Q: The target is D-ribose pyranase from Bacillus licheniformis: MKKHGILNSHIAKLLADLGHTDTIVIADAGLPVPPGVPKIDLALTLGTPGFREVTKLIADEMVVEKVTAAQEIESVNPGQAAFLKAEFSNQKIDYIPHEAFKKATSQAKAVIRTGEATPYANCILHAGVIF

The starting design is a minibinder of 94 residues: SNLPVLSEKEQVEVFVVAQELKENVEKRGGVDEKEVKEYAKKFAKIAKNVRSEKDIEIALNAVLYFIESDENPELGELMKKHLRKELKKVLKQN

This is the structural model for those sequences.
């Protein structure tokens, strides 16, 4: 058994397979998943696992060059907006309307669904490279 | 940034009630204004700490997010109408 890092084999494979500019979505429990986009469903129950804990774990295991979030998060869910700014303080966070956010998820390599039940608690992580 | 007008517990409650309404609309195949009025009252009971017009808009936008108003404009417009009315009553009580 691995001593550290992400134990979920589907997530481990996803992250190992990411190319430059690929995207993944970390989503609340209610975000629609576009047809044809793989869903990795971590939701155990409402609230568990939370958006913050999943996002931190993923961000620690991939190169993130940019983050995209719905612009509505800042006024409607300022606690989660503050979390994103703190976690991704060294990356650009691109805020777009939620309708555009949902359209952008159709391009993702996967949607990782959390149990998060607070509004707009979603982000798109844009894969970078170490070179 | 603004602090949330709904506690985390209240936001979970909004989520559950919103999913119930969405399921009803889907099963019926349409929006019933009487039902939207009833759910607006339920949402307003959850949002008991609204203290300003700004708080009304924040609570309203949270509900509109979870009922997916952008995917169902008729539901969204009816909820805006009825929930705003109910939240104004909450504001007056507080």
């Amino acid at each position: 058994m691995k001593k550290h890092g992400i134990l979920n084999s589907h997530i481990a494979k996803l992250l190992a397979d990411l190319g430059h500019t690929d995207t993944i979505v970390i989503a609340d429990a209610g975000l629609p998943v576009p047809p044809g986009v793989p869903k990795i469903d971590l939701a155990l129950t409402l609230g568990t696992p939370g958006f913050r804990e999943v996002t931190k774990l993923i961000a620690d295991e991939m190169v993130v060059e940019k983050v995209t979030a719905a612009q509505e998060i800042e006024s409607v869910n300022p606690g989660q907006a503050a979390f994103l700014k703190a976690e991704f303080s060294n990356q650009k966070i691109d805020y777009i309307p939620h309708e555009a956010f949902k359209k952008a998820t159709s391009q993702a390599k996967a949607v990782i669904r959390t149990g998060e039940a607070t509004p707009y608690a979603n982000c798109i992580l844009h894969a970078g490279v170490i070179f | 940034s603004n602090l949330p007008v709904l506690s985390e517990k209240e936001q979970v409650e909004v989520f559950v009630v919103a999913q119930e309404l969405k399921e009803n609309v889907e099963k019926r195949g349409g929006v019933d204004e009487k039902e939207v009025k009833e759910y607006a009252k339920k949402f307003a009971k959850i949002a008991k700490n609204v203290r300003s017009e700004k708080d009304i808009e924040i609570a309203l936008n949270a509900v509109l997010y979870f009922i997916e108003s952008d995917e169902n404009p008729e539901l969204g417009e009816l909820m805006k109408k009825h929930l705003r009315k109910e939240l104004k009553k909450v504001l007056k009580q507080n």

Where do they meet?

A: The site includes target loops carrying Asp28 to Leu31, Leu46 and Glu116 to Asn122, along with mostly helical stretches around Val76 and His98. From binder helix 1, Gln11 lies against target Thr118 and Pro119, and Phe15 against Ala29, Gly30, Leu46 and Ala117. From helix 3, Tyr65 hydrogen-bonds to target Asp28 and Asn122, while Phe66 covers Ala117 to Pro119. Binder loop residues Asp70 and Glu71 form salt bridges with target Lys102.

Every structure and outcome here is predicted, and none is measured. Each mutant builds on the baseline, the best design so far, and replaces it only by improving on it.

Q: Does Ile58Leu + Tyr65Leu make this a better or a worse binder?

A: A far worse one, by prediction. Both positions are in binder helix 3. Ile58 only grazes target Ser75 and Val76, whereas Tyr65 rests against His98, Pro119 and Tyr120 besides making its hydrogen bonds. The mutant cannot be placed reliably on the target. Leucine lacks tyrosine's ring and hydroxyl, making position 65 the likelier cause, though the replacements are not separated.

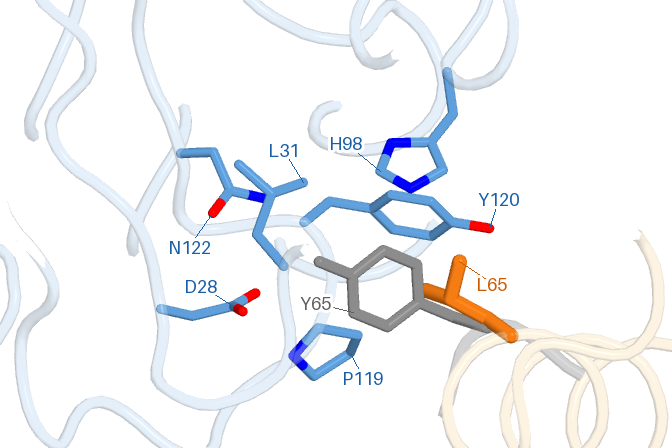
Tyr65Leu, with the old side chain gray, the new one orange and target residues blue, including Asp28, His98, Tyr120 and Asn122. Each close-up shows one of several predicted models, with close polar atoms joined by dashes; the description keeps to bonds found in a majority of the models.

Q: For Val50Ile + Asn61Leu, in which direction does binding change?

A: Neither way, as modelled. Binder loop position 50 has no lasting contact with either side chain. In helix 3, Asn61 brushes target Val76 and Tyr120, and leucine settles more firmly on Val76, while binder Phe15 loses target Gly30. The nonpolar pairing seems tolerated without a net benefit.

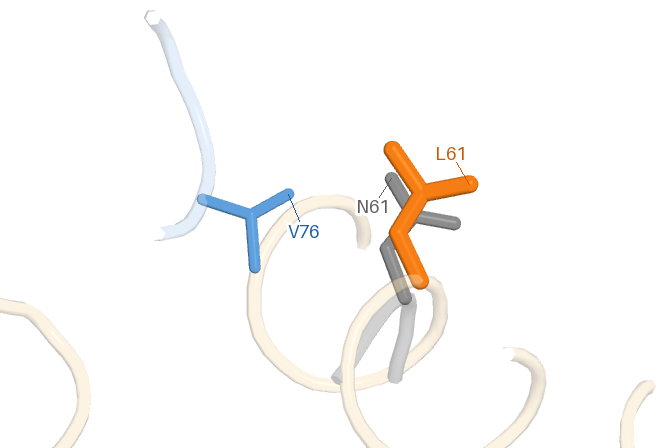
Asn61Leu beside target Val76.

Q: What is the expected affinity change for Leu3Trp + Tyr65Leu?

A: A large decrease, with no dependable bound arrangement. Leu3, in a binder loop, has no steady contact to lose, but replacing Tyr65 again removes the hydrogen bonds to target Asp28 and Asn122. The same result with a different companion strengthens the suspicion that the tyrosine matters.

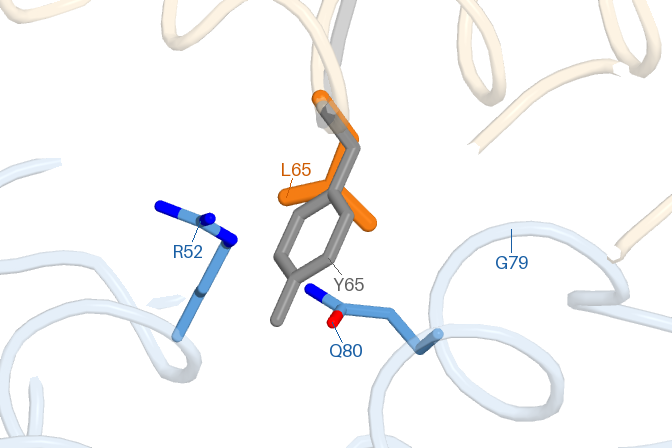
Tyr65Leu, with the old binder overlaid on the new pose, near target Arg52, Gly79 and Gln80.

Q: Would the binder bind better or worse after Gln11Lys?

A: Slightly better, the prediction says. This helix 1 position keeps its packing against target Thr118 and Pro119 and adds a hydrogen bond to Asn77. Lysine's long carbon chain can plausibly lie along the loop while its amino group reaches the asparagine. This mutant becomes the baseline.

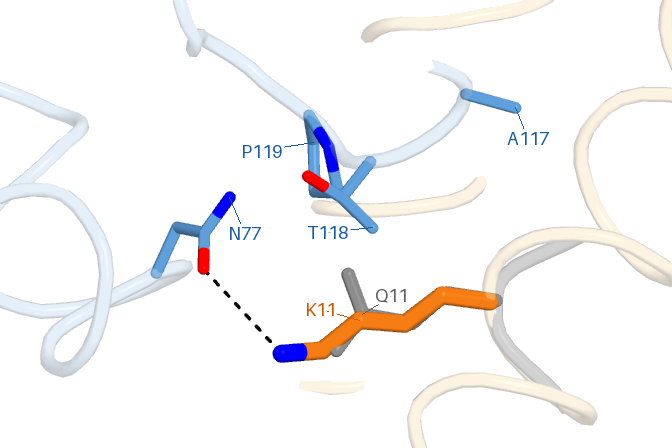
Gln11Lys among target Asn77, Ala117, Thr118 and Pro119.

Q: Relative to the baseline, is Val12Glu + Tyr65Asn tighter or looser?

A: Much looser in the prediction, which finds no convincing placement. Binder Val12, in helix 1, normally touches target Leu46 and Ala117, a nonpolar patch ill suited to a charge. Asparagine at 65 can form hydrogen bonds, but is probably too short to reach tyrosine's partners or replace its packing. Either replacement could be responsible.

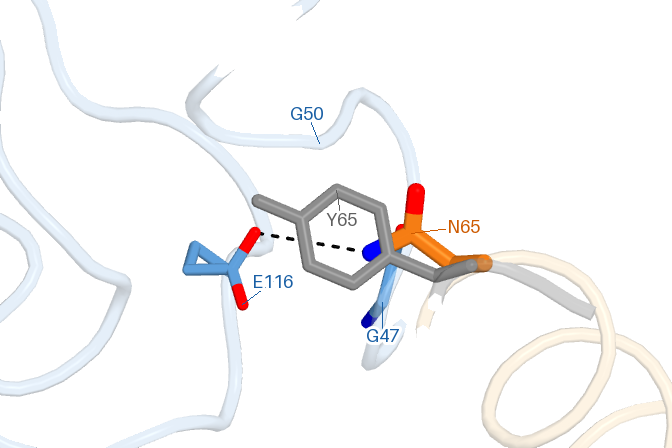
Tyr65Asn, with the old binder overlaid on the new pose, near target Gly47, Gly50 and Glu116.

Q: Is the binder better or worse with Ile58Gln?

A: Worse, as computed. Glutamine skims target Ser75 and Val76, as isoleucine does, and also Pro78. Elsewhere, binder Lys11 loses its hold on target Asn77 and Pro119. A polar residue here may shift how the binder sits, although the local contacts explain little.

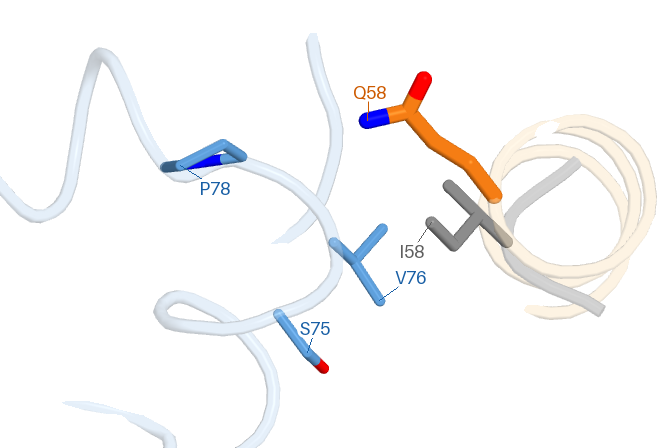
Ile58Gln near target Ser75, Val76 and Pro78.

Q: Which way does binding move with Asn61Gln?

A: No real movement is predicted. The longer amide keeps target Val76 and reaches Tyr120, and binder Asn2 picks up Pro78. However, binder Lys11 lets go of Asn77 and Pro119, and Phe15 of Ala117. The gains and losses may cancel, and the baseline still carries only Gln11Lys.

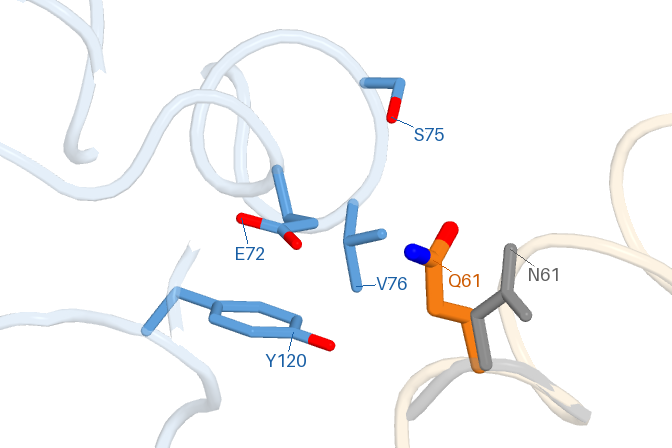
Asn61Gln with target Glu72, Ser75, Val76 and Tyr120.

Q: What affinity change is expected from Lys11Leu + Asp70Gln?

A: None to speak of. Leucine preserves the packing on target Thr118 and Pro119 but cannot hydrogen-bond to Asn77. Gln70 trades the salt bridge with target Lys102 for contact with Glu99. Binder Val12 also loses target Leu46, while Pro4 gains Pro78, Ile58 gains Ser75, and Glu8 pairs with target Arg52. The lost polar links appear dispensable, at least when other contacts form.

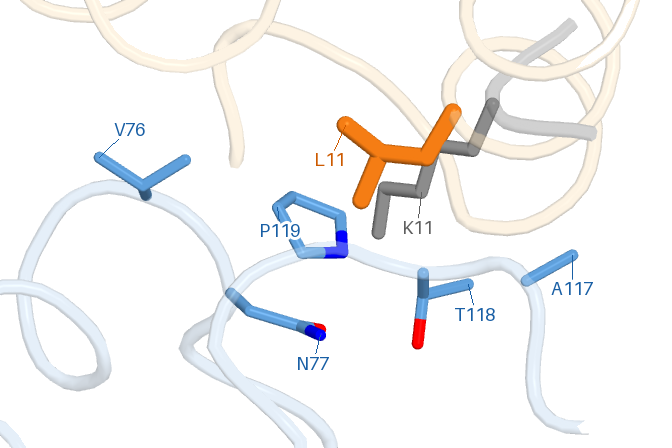
Lys11Leu near target Asn77, Thr118 and Pro119.

Q: Would binding be better or worse after Lys11Thr + Phe15Val?

A: Far worse, according to the prediction, and the binding position becomes uncertain. Both helix 1 residues become short and beta-branched, a shape helices tend to disfavor. Threonine probably cannot span to target Asn77, nor valine cover Ala29, Leu46 and Ala117 as the ring does. Their shares of the loss are unknown.

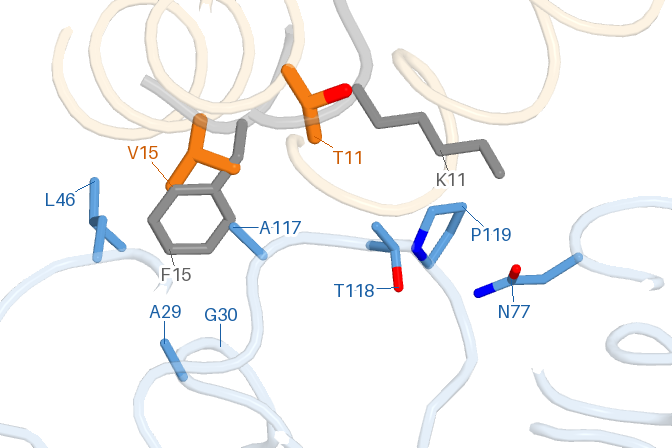
Lys11Thr + Phe15Val with target residues including Ala29, Leu46, Asn77 and Ala117.

Q: Is Glu8Lys + His82Tyr tighter or looser than the baseline?

A: Looser, as modelled. Binder Glu8, in helix 1, sits near the like charge of target Glu116, so reversing it looks attractive. Yet lysine rests on Gly47 and makes no salt bridge, while binder Lys11 loses Asn77 and Pro119, and Phe15 loses Ala117. Position 82, in helix 4, has no steady contact before or after. The disturbance along helix 1 may outweigh any relief of repulsion, but neither replacement is isolated.

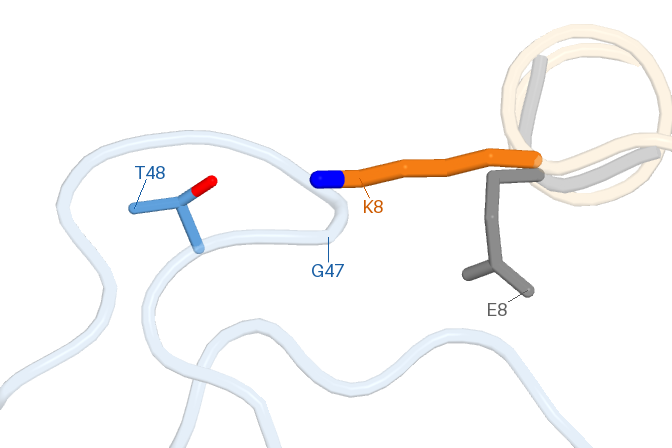
Glu8Lys, with the old binder overlaid on the new pose, beside target Gly47 and Thr48.

Q: Does Asn61Trp give a better or a worse binder?

A: A much worse one is predicted, with no trustworthy fit to the target. Asn61 lies against target Val76, where leucine and glutamine are both accommodated. That suggests the rigid, bulky indole is too large for the space.

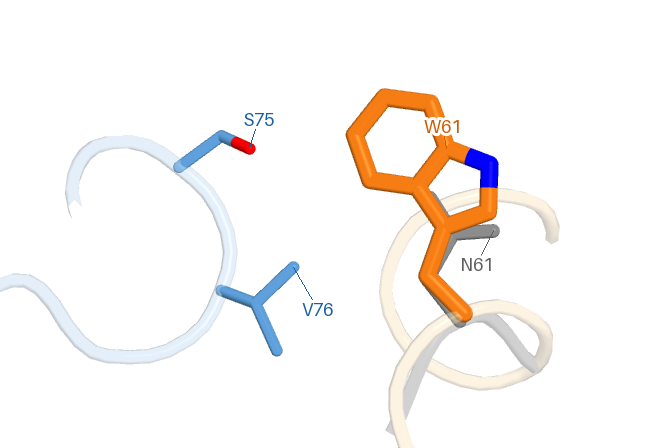
Asn61Trp beside target Ser75 and Val76.

Q: In which direction does Phe15His + Phe66Asp take binding?

A: Steeply downward in the prediction, leaving no well-defined complex. These binder rings cover largely nonpolar target surface: Ala29, Leu46 and Ala117 to Pro119. Histidine is more polar, and aspartate would be costly to bury, so loss of hydrophobic packing is a reasonable explanation for the pair.

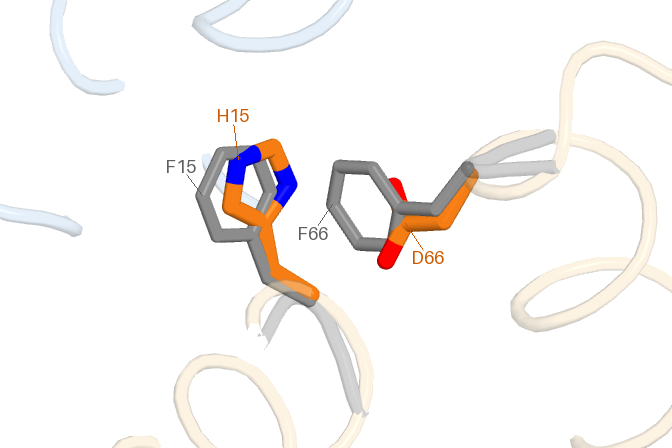
Phe15His + Phe66Asp, with the old binder overlaid on the new pose and no target residue close enough to draw.

Q: What is the expected affinity change for Pro4Glu + Asn61Gln?

A: An increase. Binder loop residue Pro4 has no stable contact, whereas Glu4 lies on target Pro78 and hydrogen-bonds to the backbone of Gly79. Gln61 again adds Tyr120 to Val76, this time with binder Lys11 keeping its contacts. Since Asn61Gln alone is neutral, Pro4Glu appears to make the difference, though it may need the glutamine alongside it. Both join the baseline.

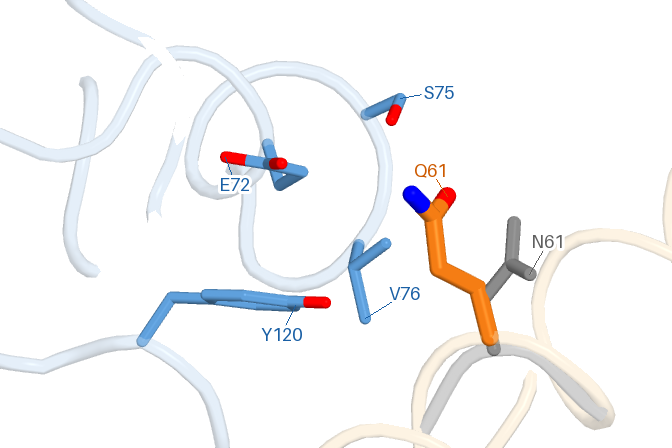
Asn61Gln among target Glu72, Ser75, Val76 and Tyr120.

Q: Would it bind better or worse after Ala47Pro + Lys54Glu?

A: Neither; predicted binding is similar. Binder positions 47, in a loop, and 54, in helix 3, make no persistent target contact in either form, which probably explains the tolerance. Binder Gln61 slips off target Tyr120 at no evident cost.

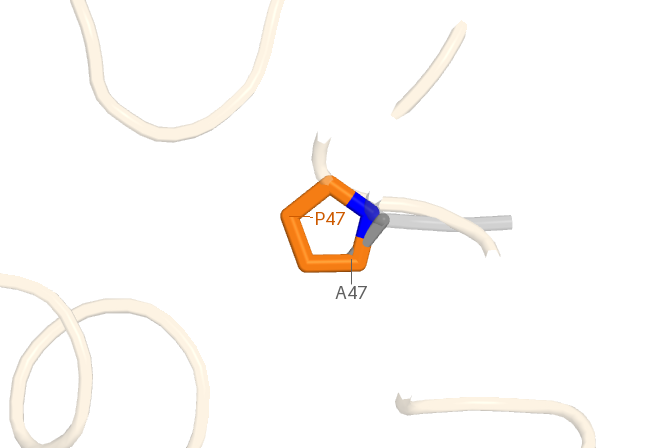
Ala47Pro, with no target residue near enough to be shown.

Q: Against the baseline, is Phe66Leu tighter or looser?

A: Neither; computed affinity is about level. Leucine retains target Pro119 but gives up Ala117 and Thr118. Meanwhile, binder Gln61 gains target Glu72, and binder Glu8 is no longer close to Glu116. A smaller hydrophobic residue seems adequate, perhaps helped by those shifts, but the baseline keeps Phe66.

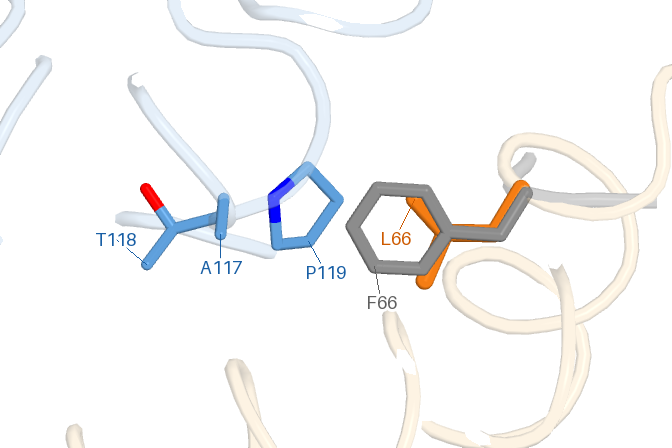
Phe66Leu against target Ala117, Thr118 and Pro119.

Q: Does Phe15Met + Phe66Trp make a better or a worse binder?

A: A better one, by prediction. Tryptophan keeps target Ala117, Thr118 and Pro119 and extends to Asp28. Methionine holds Leu46 and Ala117 while releasing Ala29. Gln61 and Glu8 shift as they do with Phe66Leu, so those changes alone are unlikely to explain the gain. Flexible methionine may make room for the broader ring, but the credit belongs to the pair, and both are carried forward.

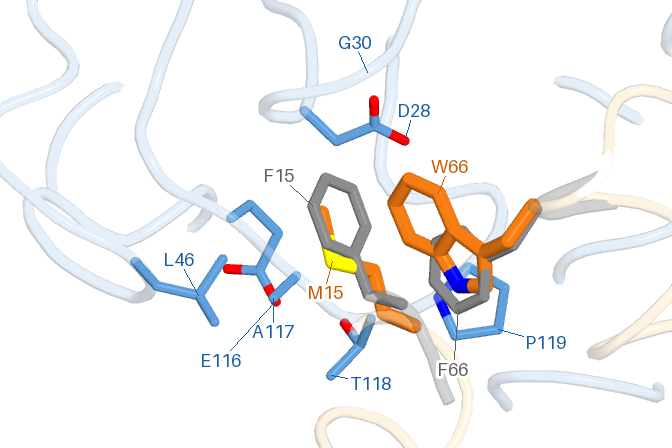
Phe15Met + Phe66Trp with target residues including Asp28, Leu46, Ala117 and Pro119.

Q: For Val12Tyr, which way does binding go?

A: Downward, as modelled. Binder Val12 now touches target Ala117, and tyrosine adds Leu46, while binder Asp70 loses contact with target Glu99. The contacts do not clearly account for the decline, though a large ring here might nudge the binder out of position. Val12 stays.

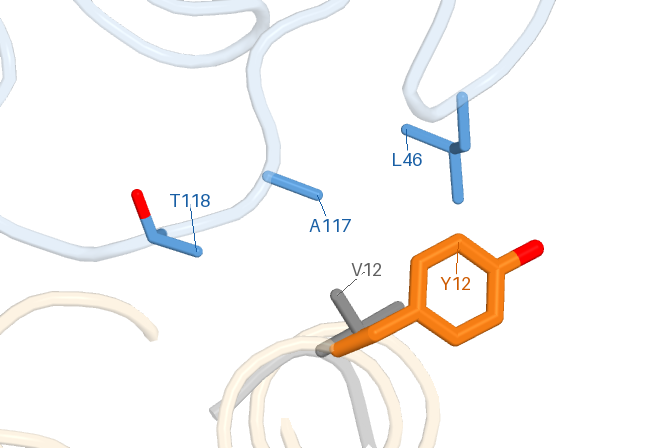
Val12Tyr near target Leu46, Ala117 and Thr118.

Q: Which design is best overall?

A: The one carrying Pro4Glu + Gln11Lys + Phe15Met + Asn61Gln + Phe66Trp. It is predicted to bind far better than the starting design, and its interface is modelled with confidence.

Its sequence is: SNLEVLSEKEKVEVMVVAQELKENVEKRGGVDEKEVKEYAKKFAKIAKNVRSEKDIEIALQAVLYWIESDENPELGELMKKHLRKELKKVLKQN

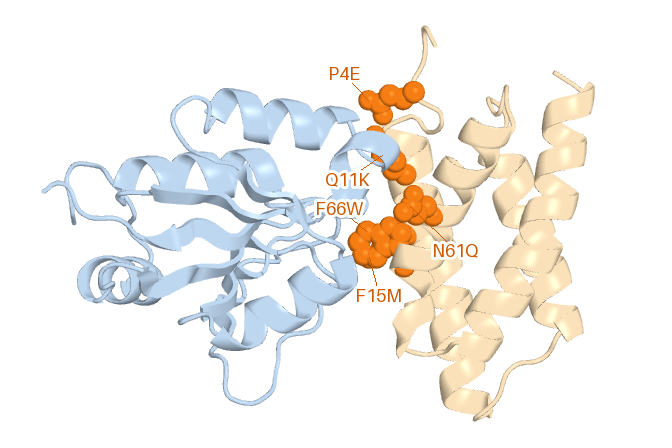
The whole final complex, with the target pale blue, the binder pale orange and side chains that differ from the start as orange spheres.

Q: What does this target want from a binder?

A: The predictions favor tyrosine at binder position 65, hydrogen-bonded to target Asp28 and Asn122 and nestled against His98, Pro119 and Tyr120. Every mutant lacking it fares far worse, although each carries another replacement too. They also favor hydrophobic cover over target Leu46 and Ala117 to Pro119, best supplied here by Met15 together with Trp66, beside a small Val12.

Around that core, the preferred binder residues are long and polar. Lys11 reaches target Asn77 for a slight gain. Glu4 rests on Pro78, though its bond to Gly79 does not persist in the final design, and it comes paired with Gln61 on Glu72, Val76 and Tyr120. Binder Asp70 and Glu71 keep their salt bridges to target Lys102, with Asp70 apparently replaceable.

The predictions argue against tryptophan at 61, tyrosine at 12 and glutamine at 58, as well as shortening 11 and 15 together or making 15 and 66 polar together. An added contact is not enough by itself: the favored replacements extend the interface while leaving the surrounding packing largely in place.